Substitutions in a minibinder against a Fibrobacter radical SAM core domain-containing protein

Target sequence: MINVNHIEAGSYVNGTGKRFVLWVQGCGFHCKGCGNPDTWSFDENKYYSVQELLSMIIKDSSLDGVTFSGGEPFLQAEELSKLAAAIKEHTKLTIHIFTGFELEEIKQPKQIKLLNLVDTLVYGRFDKTKPNNNQKVWHNPQGNDSWKFNNTDVEIDIDNDGDININGFPTEELINDIKDIQNERI

Starting binder sequence: MTYREFVIRIYRLVKRHAEGQDVGVQLSPFDGKPVDEDDEEIDPNARYRIIVKSPEELEAINQ

In silico complex, binder last:
């Protein structure tokens, strides 16, 4: 069973292409400026089995990959490695992980097993004030992904009421221009 | 302005900021692949995405 904060079934700003994003629950780092502070608690949230998550992933043939993020994926490495292995067995999807661990801190056998199944690892303590949020990229030599930081990815969600949520790396100019259009709507 | 006009204006604004890069429009993150204004599938690595929660508004952009 995997403790999950939430699932985002189709994201273009959390790795290469369209990705099923699993935001896990529980993180011990509490990094300043973290975008996911509601994932820090180790309290029980929603548990999913490996098979439940695999079924959701396989059902969407439009996916390019799966991303593990949220709190700290490597604190659930045993169950996530089972999911990662099942994904690799049944699909050609790439696996991407965001982690607060440094690469040399990933030492437990179950963590190494998960790491060996990952195509791209974005790693290191998150710090919003630094280039690339103080994180680095590692590509598995046996993997099939070449993702790199891209400060121009932008996702704009427009709900039925016309409320806008902007994700990713919009320029200030874009944000201001969107606000101008929203103000004309009033 | 109507919701339809609003969505179209946002799309055109984003298209202008994308400076010739693809801009995808799609319903909900649970459905479909992003498409352009001609309903053609775009590069899954395209940098700009607009998620529209209404099927009518997705159709309006594609017209």
């Amino acid at each position: 069973m995997i403790n999950v904060n939430h699932i985002e079934a189709g994201s273009y700003v959390n790795g290469t292409g369209k990705r099923f994003v699993l935001w896990v629950q529980g993180c011990g780092f509490h990094c300043k400026g973290c975008g996911n502070p509601d994932t820090w608690s180790f309290d029980e949230n929603k548990y999913y089995s490996v098979q439940e998550l695999l079924s959701m992933i396989i059902k969407d043939s439009s996916l390019d990959g799966v991303t593990f993020s949220g709190g700290e994926p490597f604190l659930q490495a045993e169950e996530l490695s089972k999911l990662a292995a099942a994904i690799k067995e049944h699909t050609k999807l790439t696996i991407h992980i965001f982690t607060g661990f440094e690469l040399e801190e990933i030492k437990q056998p179950k963590q190494i097993k998960l790491l060996n199944l990952v195509d791209t690892l974005v790693y290191g303590r998150f710090d919003k004030t630094k280039p690339n949020n103080n994180q680095k990229v590692w590509h598995n030599p046996q993997g099939n992904d070449s993702w790199k930081f891209n400060n121009t990815d932008v996702e704009i969600d427009i709900d039925n009421d016309g409320d806008i949520n902007i994700n990713g790396f919009p320029t200030e100019e874009l944000i201001n221009d969107i606000k101008d259009i929203q103000n004309e709507r009033i | 302005m109507t919701y339809r006009e609003f969505v179209i204006r946002i799309y055109r604004l984003v298209k202008r900021h994308a400076e010739g890069q693809d801009v995808g429009v799609q319903l909900s993150p649970f459905d479909g692949k992003p498409v352009d204004e001609d309903d053609e599938e775009i590069d899954p690595n395209a940098r700009y995405r607009i998620i529209v929660k209404s099927p009518e508004e997705l159709e309006a952009i594609n017209q």

All structures and binding changes described here were computed, and none was measured in the lab.

1. F6Y+V52A. In the binder's first helix, F6 lay against target I158, G162, I164, I181, Q182 and R185, while strand residue V52 grazed target I158. Predicted affinity went down. Y6 kept those neighbors and added a hydrogen bond to the target G162 backbone, A52 still grazed the target, and the pose shifted. Burying a hydroxyl or shrinking V52 may have cost more than the bond repaid.

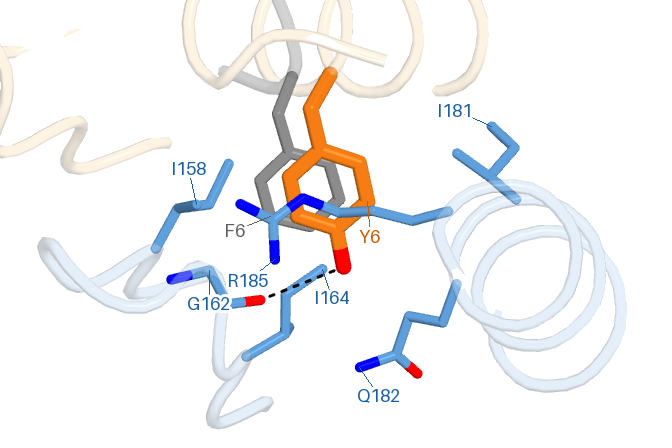
F6Y beside target I158, G162, I164 and I181, with the old side chain gray, the new one orange and target residues blue. Only one of the repeated predictions is pictured each time, with dashes for its possible hydrogen bonds; a bond that most other predictions lack is treated as absent in the text.

2. I10Y+H17T. On the same helix, I10 touched target I158, I164 and I181; H17 touched target E173 and L174 and hydrogen-bonded to D177. The predicted verdict was strongly detrimental. No reliable binding pose emerged. Tyrosine may have crowded the hydrophobic patch, and threonine may have been too short to reach target D177.

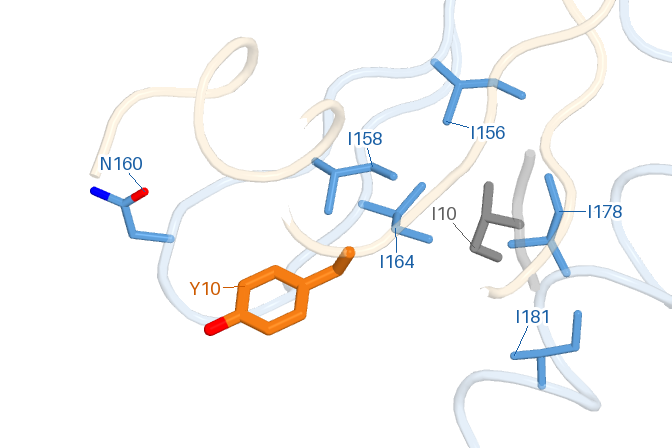
I10Y, laid onto the parent's pose, near target I158, I164 and I181.

3. K53S+A60K. Strand residue K53 shared a backbone hydrogen bond with target I158; A60, in the second helix, made no steady contact. With these substitutions, binding was expected to improve, and the mutant became the parent sequence. S53 hydrogen-bonded to target D153, while K60 stayed off the interface. The pose shifted and the strand paired in the opposite direction, with binder Y48, I50 and V52 along target I158, I156 and V154. This rearrangement may explain the gain, though neither substitution was tested alone.

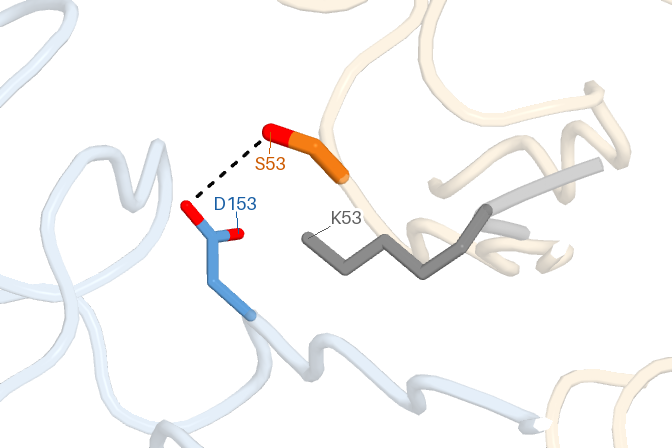
K53S beside target D153, with the old binder laid onto the new pose.

4. F30R+I51F. Loop residue F30 rested on target D157, and strand residue I51 on target Y12. Predicted affinity fell. R30 formed salt bridges with target E8 and D157, and F51 touched target E155 as well as Y12. These added contacts did not explain the loss, although a ring may have been too bulky at position 51.

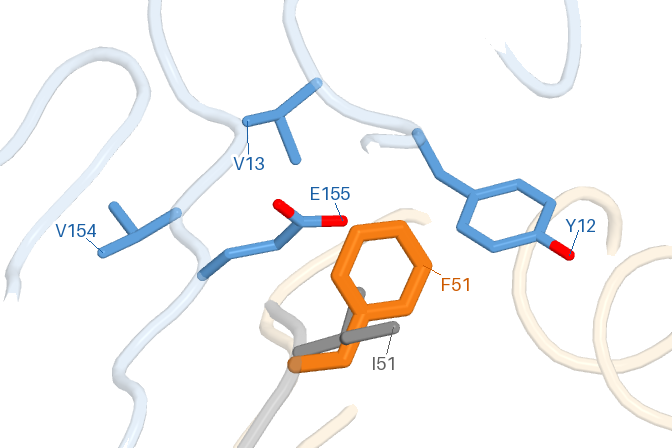
I51F beside target Y12 and E155.

5. H17I+V23N. H17 hydrogen-bonded to target D177 and touched E173 and L174, while loop residue V23 brushed target T152. The computed effect was severely detrimental. I17 kept only target L174, and N23 had no steady partner. Binder L13 also lost target I178, and binder I51 lost target Y12. A nonpolar side chain probably suited the acidic surroundings of position 17 poorly.

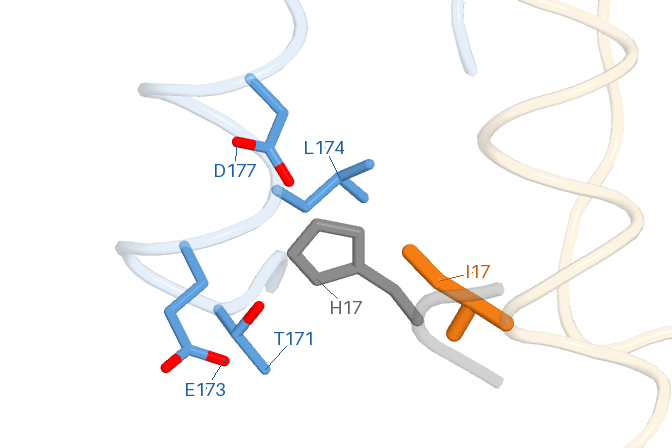
H17I beside target E173, L174 and D177.

6. V23A+F30S+R47L. All three lay in binder loops: V23 grazed target T152, F30 touched target D157, and R47 formed a salt bridge with target D159. Binding was expected to stay about the same, and the parent sequence was retained. A23 still grazed its partner, S30 lost contact, and L47 touched target D159 without the charge pairing. These loop interactions apparently contributed little.

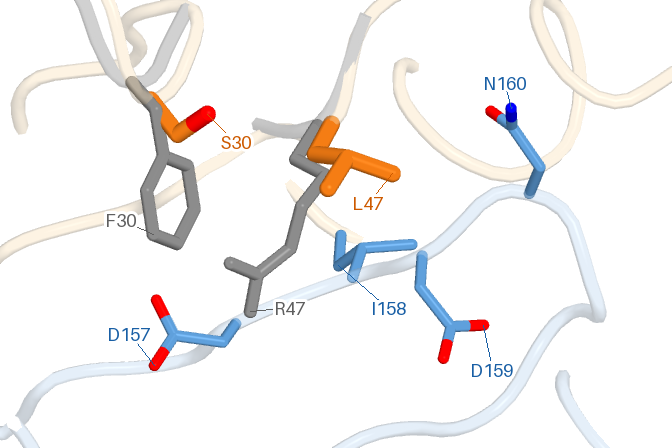
R47L and F30S near target D157 and D159.

7. R9M+R49G. Helix residue R9 touched target I181 and formed a salt bridge with E184. Strand residue R49 formed salt bridges with target E8, E155 and D157 and hydrogen-bonded to the G10 backbone. Predicted affinity dropped. M9 kept only target I181, and G49 merely brushed target I156 and D157. Leaving the acidic cluster without its arginine was a likely cause, and glycine may also have loosened the strand.

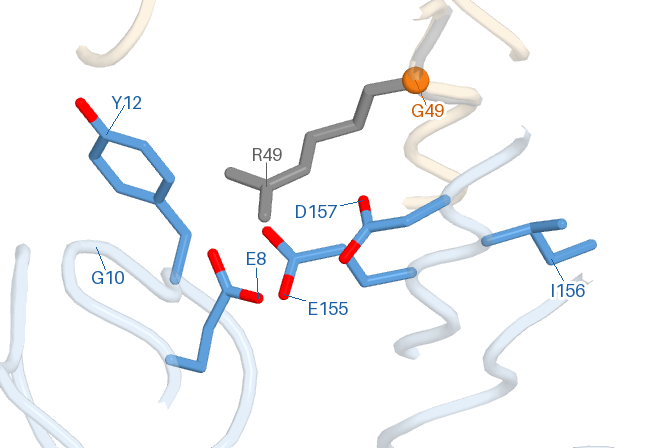
R49G near target E8, G10, E155 and D157.

8. A46N+R49H+S53Y. Loop residue A46 grazed target N160, R49 engaged the acidic cluster, and S53 hydrogen-bonded to target D153. The predicted verdict was detrimental. N46 remained marginal, H49 touched only target D157, and Y53 lay against target Y12 without the bond to D153. Histidine, shorter and mostly uncharged, probably could not replace arginine's salt bridges.

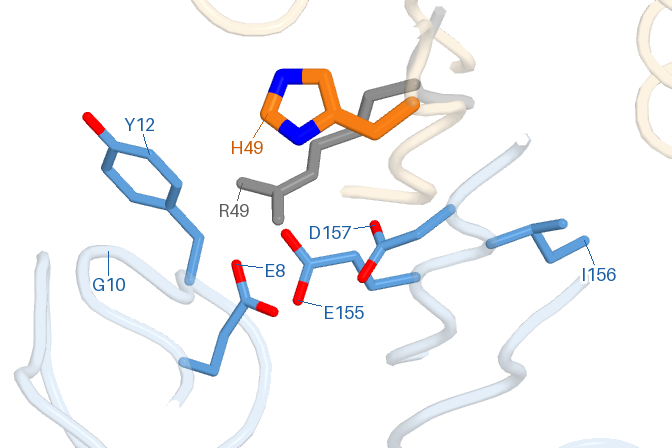
R49H near target E8, E155 and D157.

9. I51W+S53A. I51 touched target Y12, and S53 hydrogen-bonded to target D153. With this pair introduced, binding was expected to weaken. W51 kept target Y12 and gained a hydrogen bond to E155, but A53 barely reached target D153, and binder E57 now sat close to that like charge. Losing the polar partner for target D153, or again placing a ring at 51, may have outweighed the new bond.

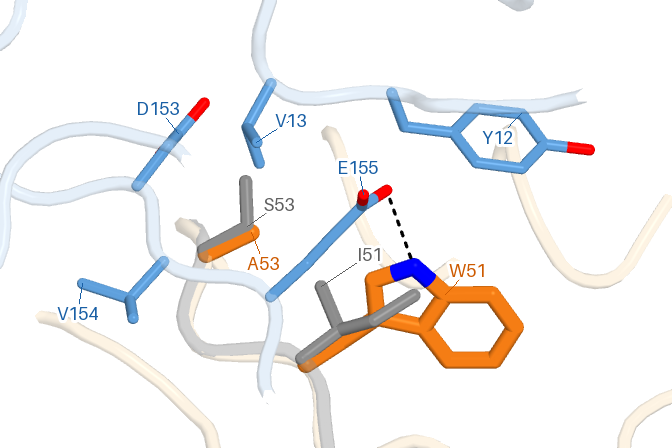
I51W and S53A beside target Y12, D153 and E155.

10. I10Y+R47N+Y48H. I10 sat among target I158, I164 and I181, R47 paired with target D159, and the Y48 backbone bonded to target I158. Predicted affinity fell sharply. The mutant could not be placed on the target with confidence. Because R47 had been replaceable in mutant 6 and I10Y had accompanied the same failure in mutant 2, tyrosine at 10 was the leading suspect.

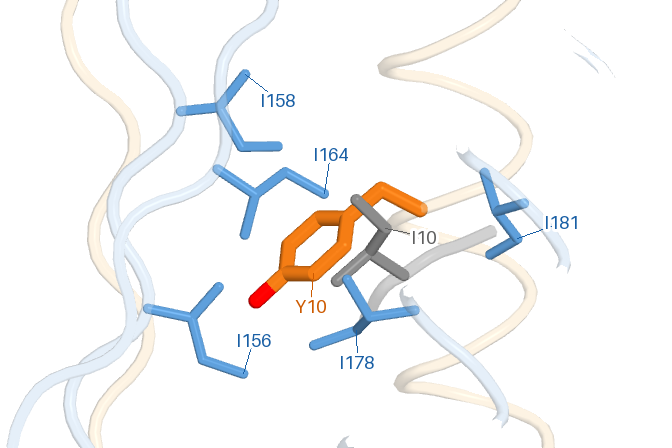
I10Y among target I158, I164 and I181.

11. Y48M+I50Y+I61F. Y48 and I50 made backbone hydrogen bonds with target I158 and I156, respectively, and I61 in the second helix touched target Y12. The computed effect was strongly detrimental. All three contacts survived, and Y50 also pressed against target I156 and I158. However, binder I10 lost target I164, and binder R47 traded its salt bridge with target D159 for E8 and D157. The larger residue at 50 may have disturbed the packing of the neighboring helix.

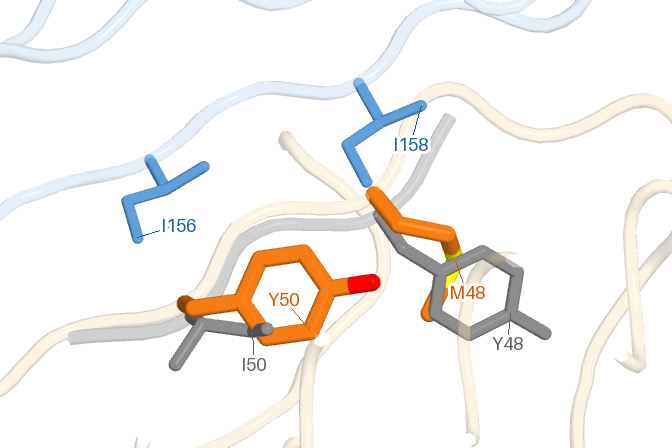
I50Y and Y48M beside target I156 and I158.

12. Y3F+V7Q+R49Y. In the first helix, Y3 hydrogen-bonded to the target I158 backbone and touched D159 and N160, and V7 touched target I158; R49 held the acidic cluster. Binding was expected to weaken. F3 touched all three of its target residues without the bond, Q7 only grazed target I158, and Y49 lay on target E155 and D157 without salt bridges. Every replacement of R49 had now accompanied a loss, suggesting that its charge mattered, though none was tested alone.

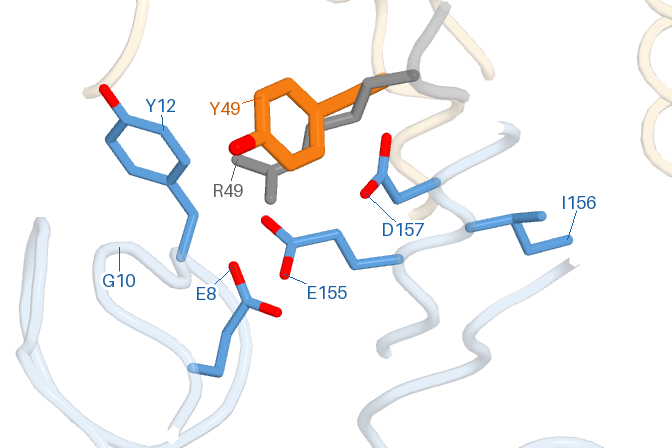
R49Y near target E8, E155 and D157.

13. F6L+R9L+I51L. F6 lay in its broad site around target I164 and I181, R9 paired with target E184, and I51 touched target Y12. Predicted affinity was essentially unchanged, so the parent sequence stayed. L6 kept only target G162, L9 kept target I181 without the salt bridge, and L51 touched target Y12 and E155. Neither the ring at 6 nor the charge at 9 appeared essential, which pointed further toward R49G as the problem in mutant 7.

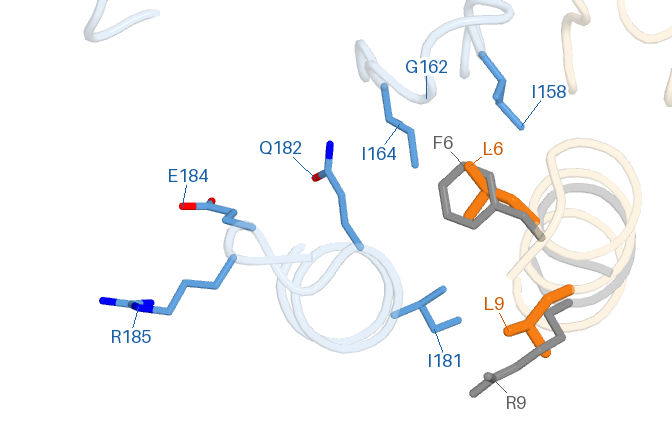
F6L and R9L near target G162, I181 and E184.

14. F6Y+A46S+V52Y. F6 occupied the same site, A46 grazed target N160, and V52 met target V154 through both contact and backbone bonding. The predicted verdict was detrimental. Y6 again bonded to the target G162 backbone, S46 remained marginal, and Y52 added target T152 while keeping V154. The contacts offered no clear explanation, and since both F6Y mutants also changed V52, either position could have been responsible.

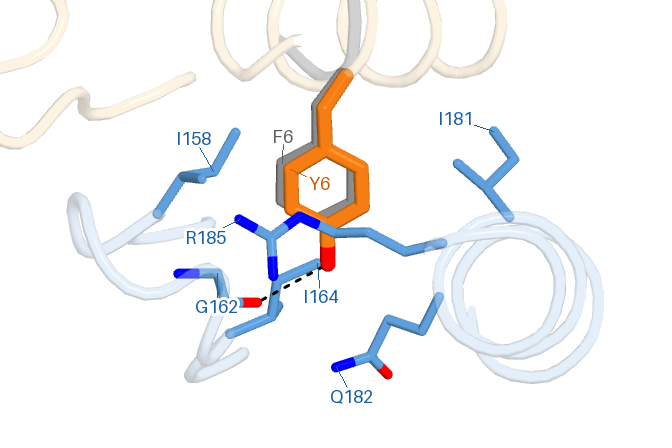
F6Y beside target G162, I164 and I181.

15. H17K+S53K+S54P. H17 touched target E173 and L174 and bonded to D177, S53 bonded to target D153, and loop residue S54 grazed target D153. Binding was expected to improve, and this mutant became the parent sequence. K17 kept target L174 and formed salt bridges with E173 and D177. K53 formed a salt bridge with target D153 and bonded to the Y12 backbone, contacts that the starting lysine had lacked in the original pose. P54 only brushed target N150 and D153. Matching two acidic sites with lysines probably helped, despite binder E57 lying near target D153, but the credit could not be divided.

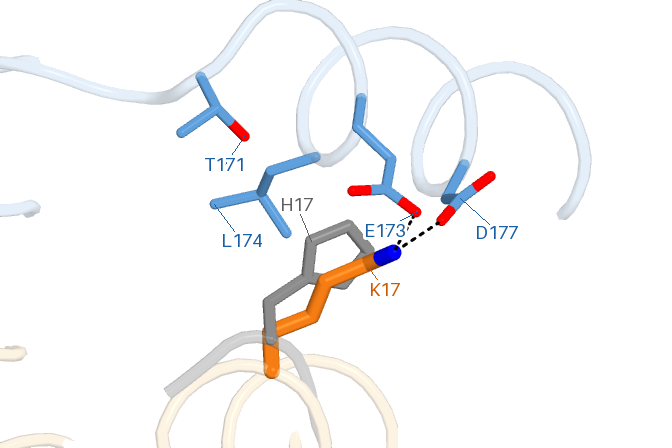
H17K beside target E173, L174 and D177.

16. I10M+I50T. I10 contacted target I158, I164 and I181, and the I50 backbone bonded to target I156. Predicted affinity went down steeply. No dependable pose was found. Flexible methionine and small, polar threonine may have failed to preserve the hydrophobic fit of the two isoleucines.

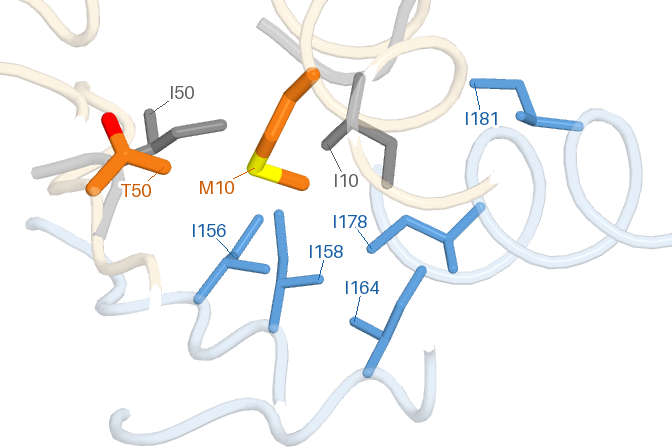
I10M and I50T near target I156, I158, I164 and I181.

The best design was mutant 15, whose predicted binding was far better than that of the starting binder, with a confidently modelled interface. It carried H17K+S54P+A60K, position 53 having returned to lysine.

Final binder sequence: MTYREFVIRIYRLVKRKAEGQDVGVQLSPFDGKPVDEDDEEIDPNARYRIIVKPPEELEKINQ

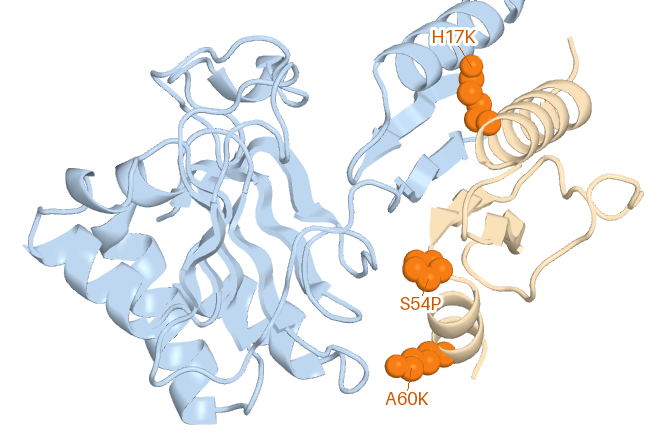
The final complex, with the target pale blue, the binder pale orange and side chains that differ from the start shown as orange spheres.

The predictions favored a binder that laid a helix over target I158, I164 and I181 and paired a strand, through positions 48, 50 and 52, with target I158, I156 and V154. They favored isoleucine at binder positions 10 and 50, since every mutant that changed either fared far worse. Around this hydrophobic center they favored long, positive side chains: R49 for target E8, E155 and D157, K17 for target E173 and D177, and K53 for target D153.

Leucine was tolerated at binder positions 6, 9, 47 and 51, and smaller residues at 23 and 30. The predictions disfavored tyrosine at 6, rings at 51, replacing V52, an uncharged residue at 49, and threonine or isoleucine at 17, although each was seen only alongside other substitutions. Extra contacts alone did not ensure better predicted binding.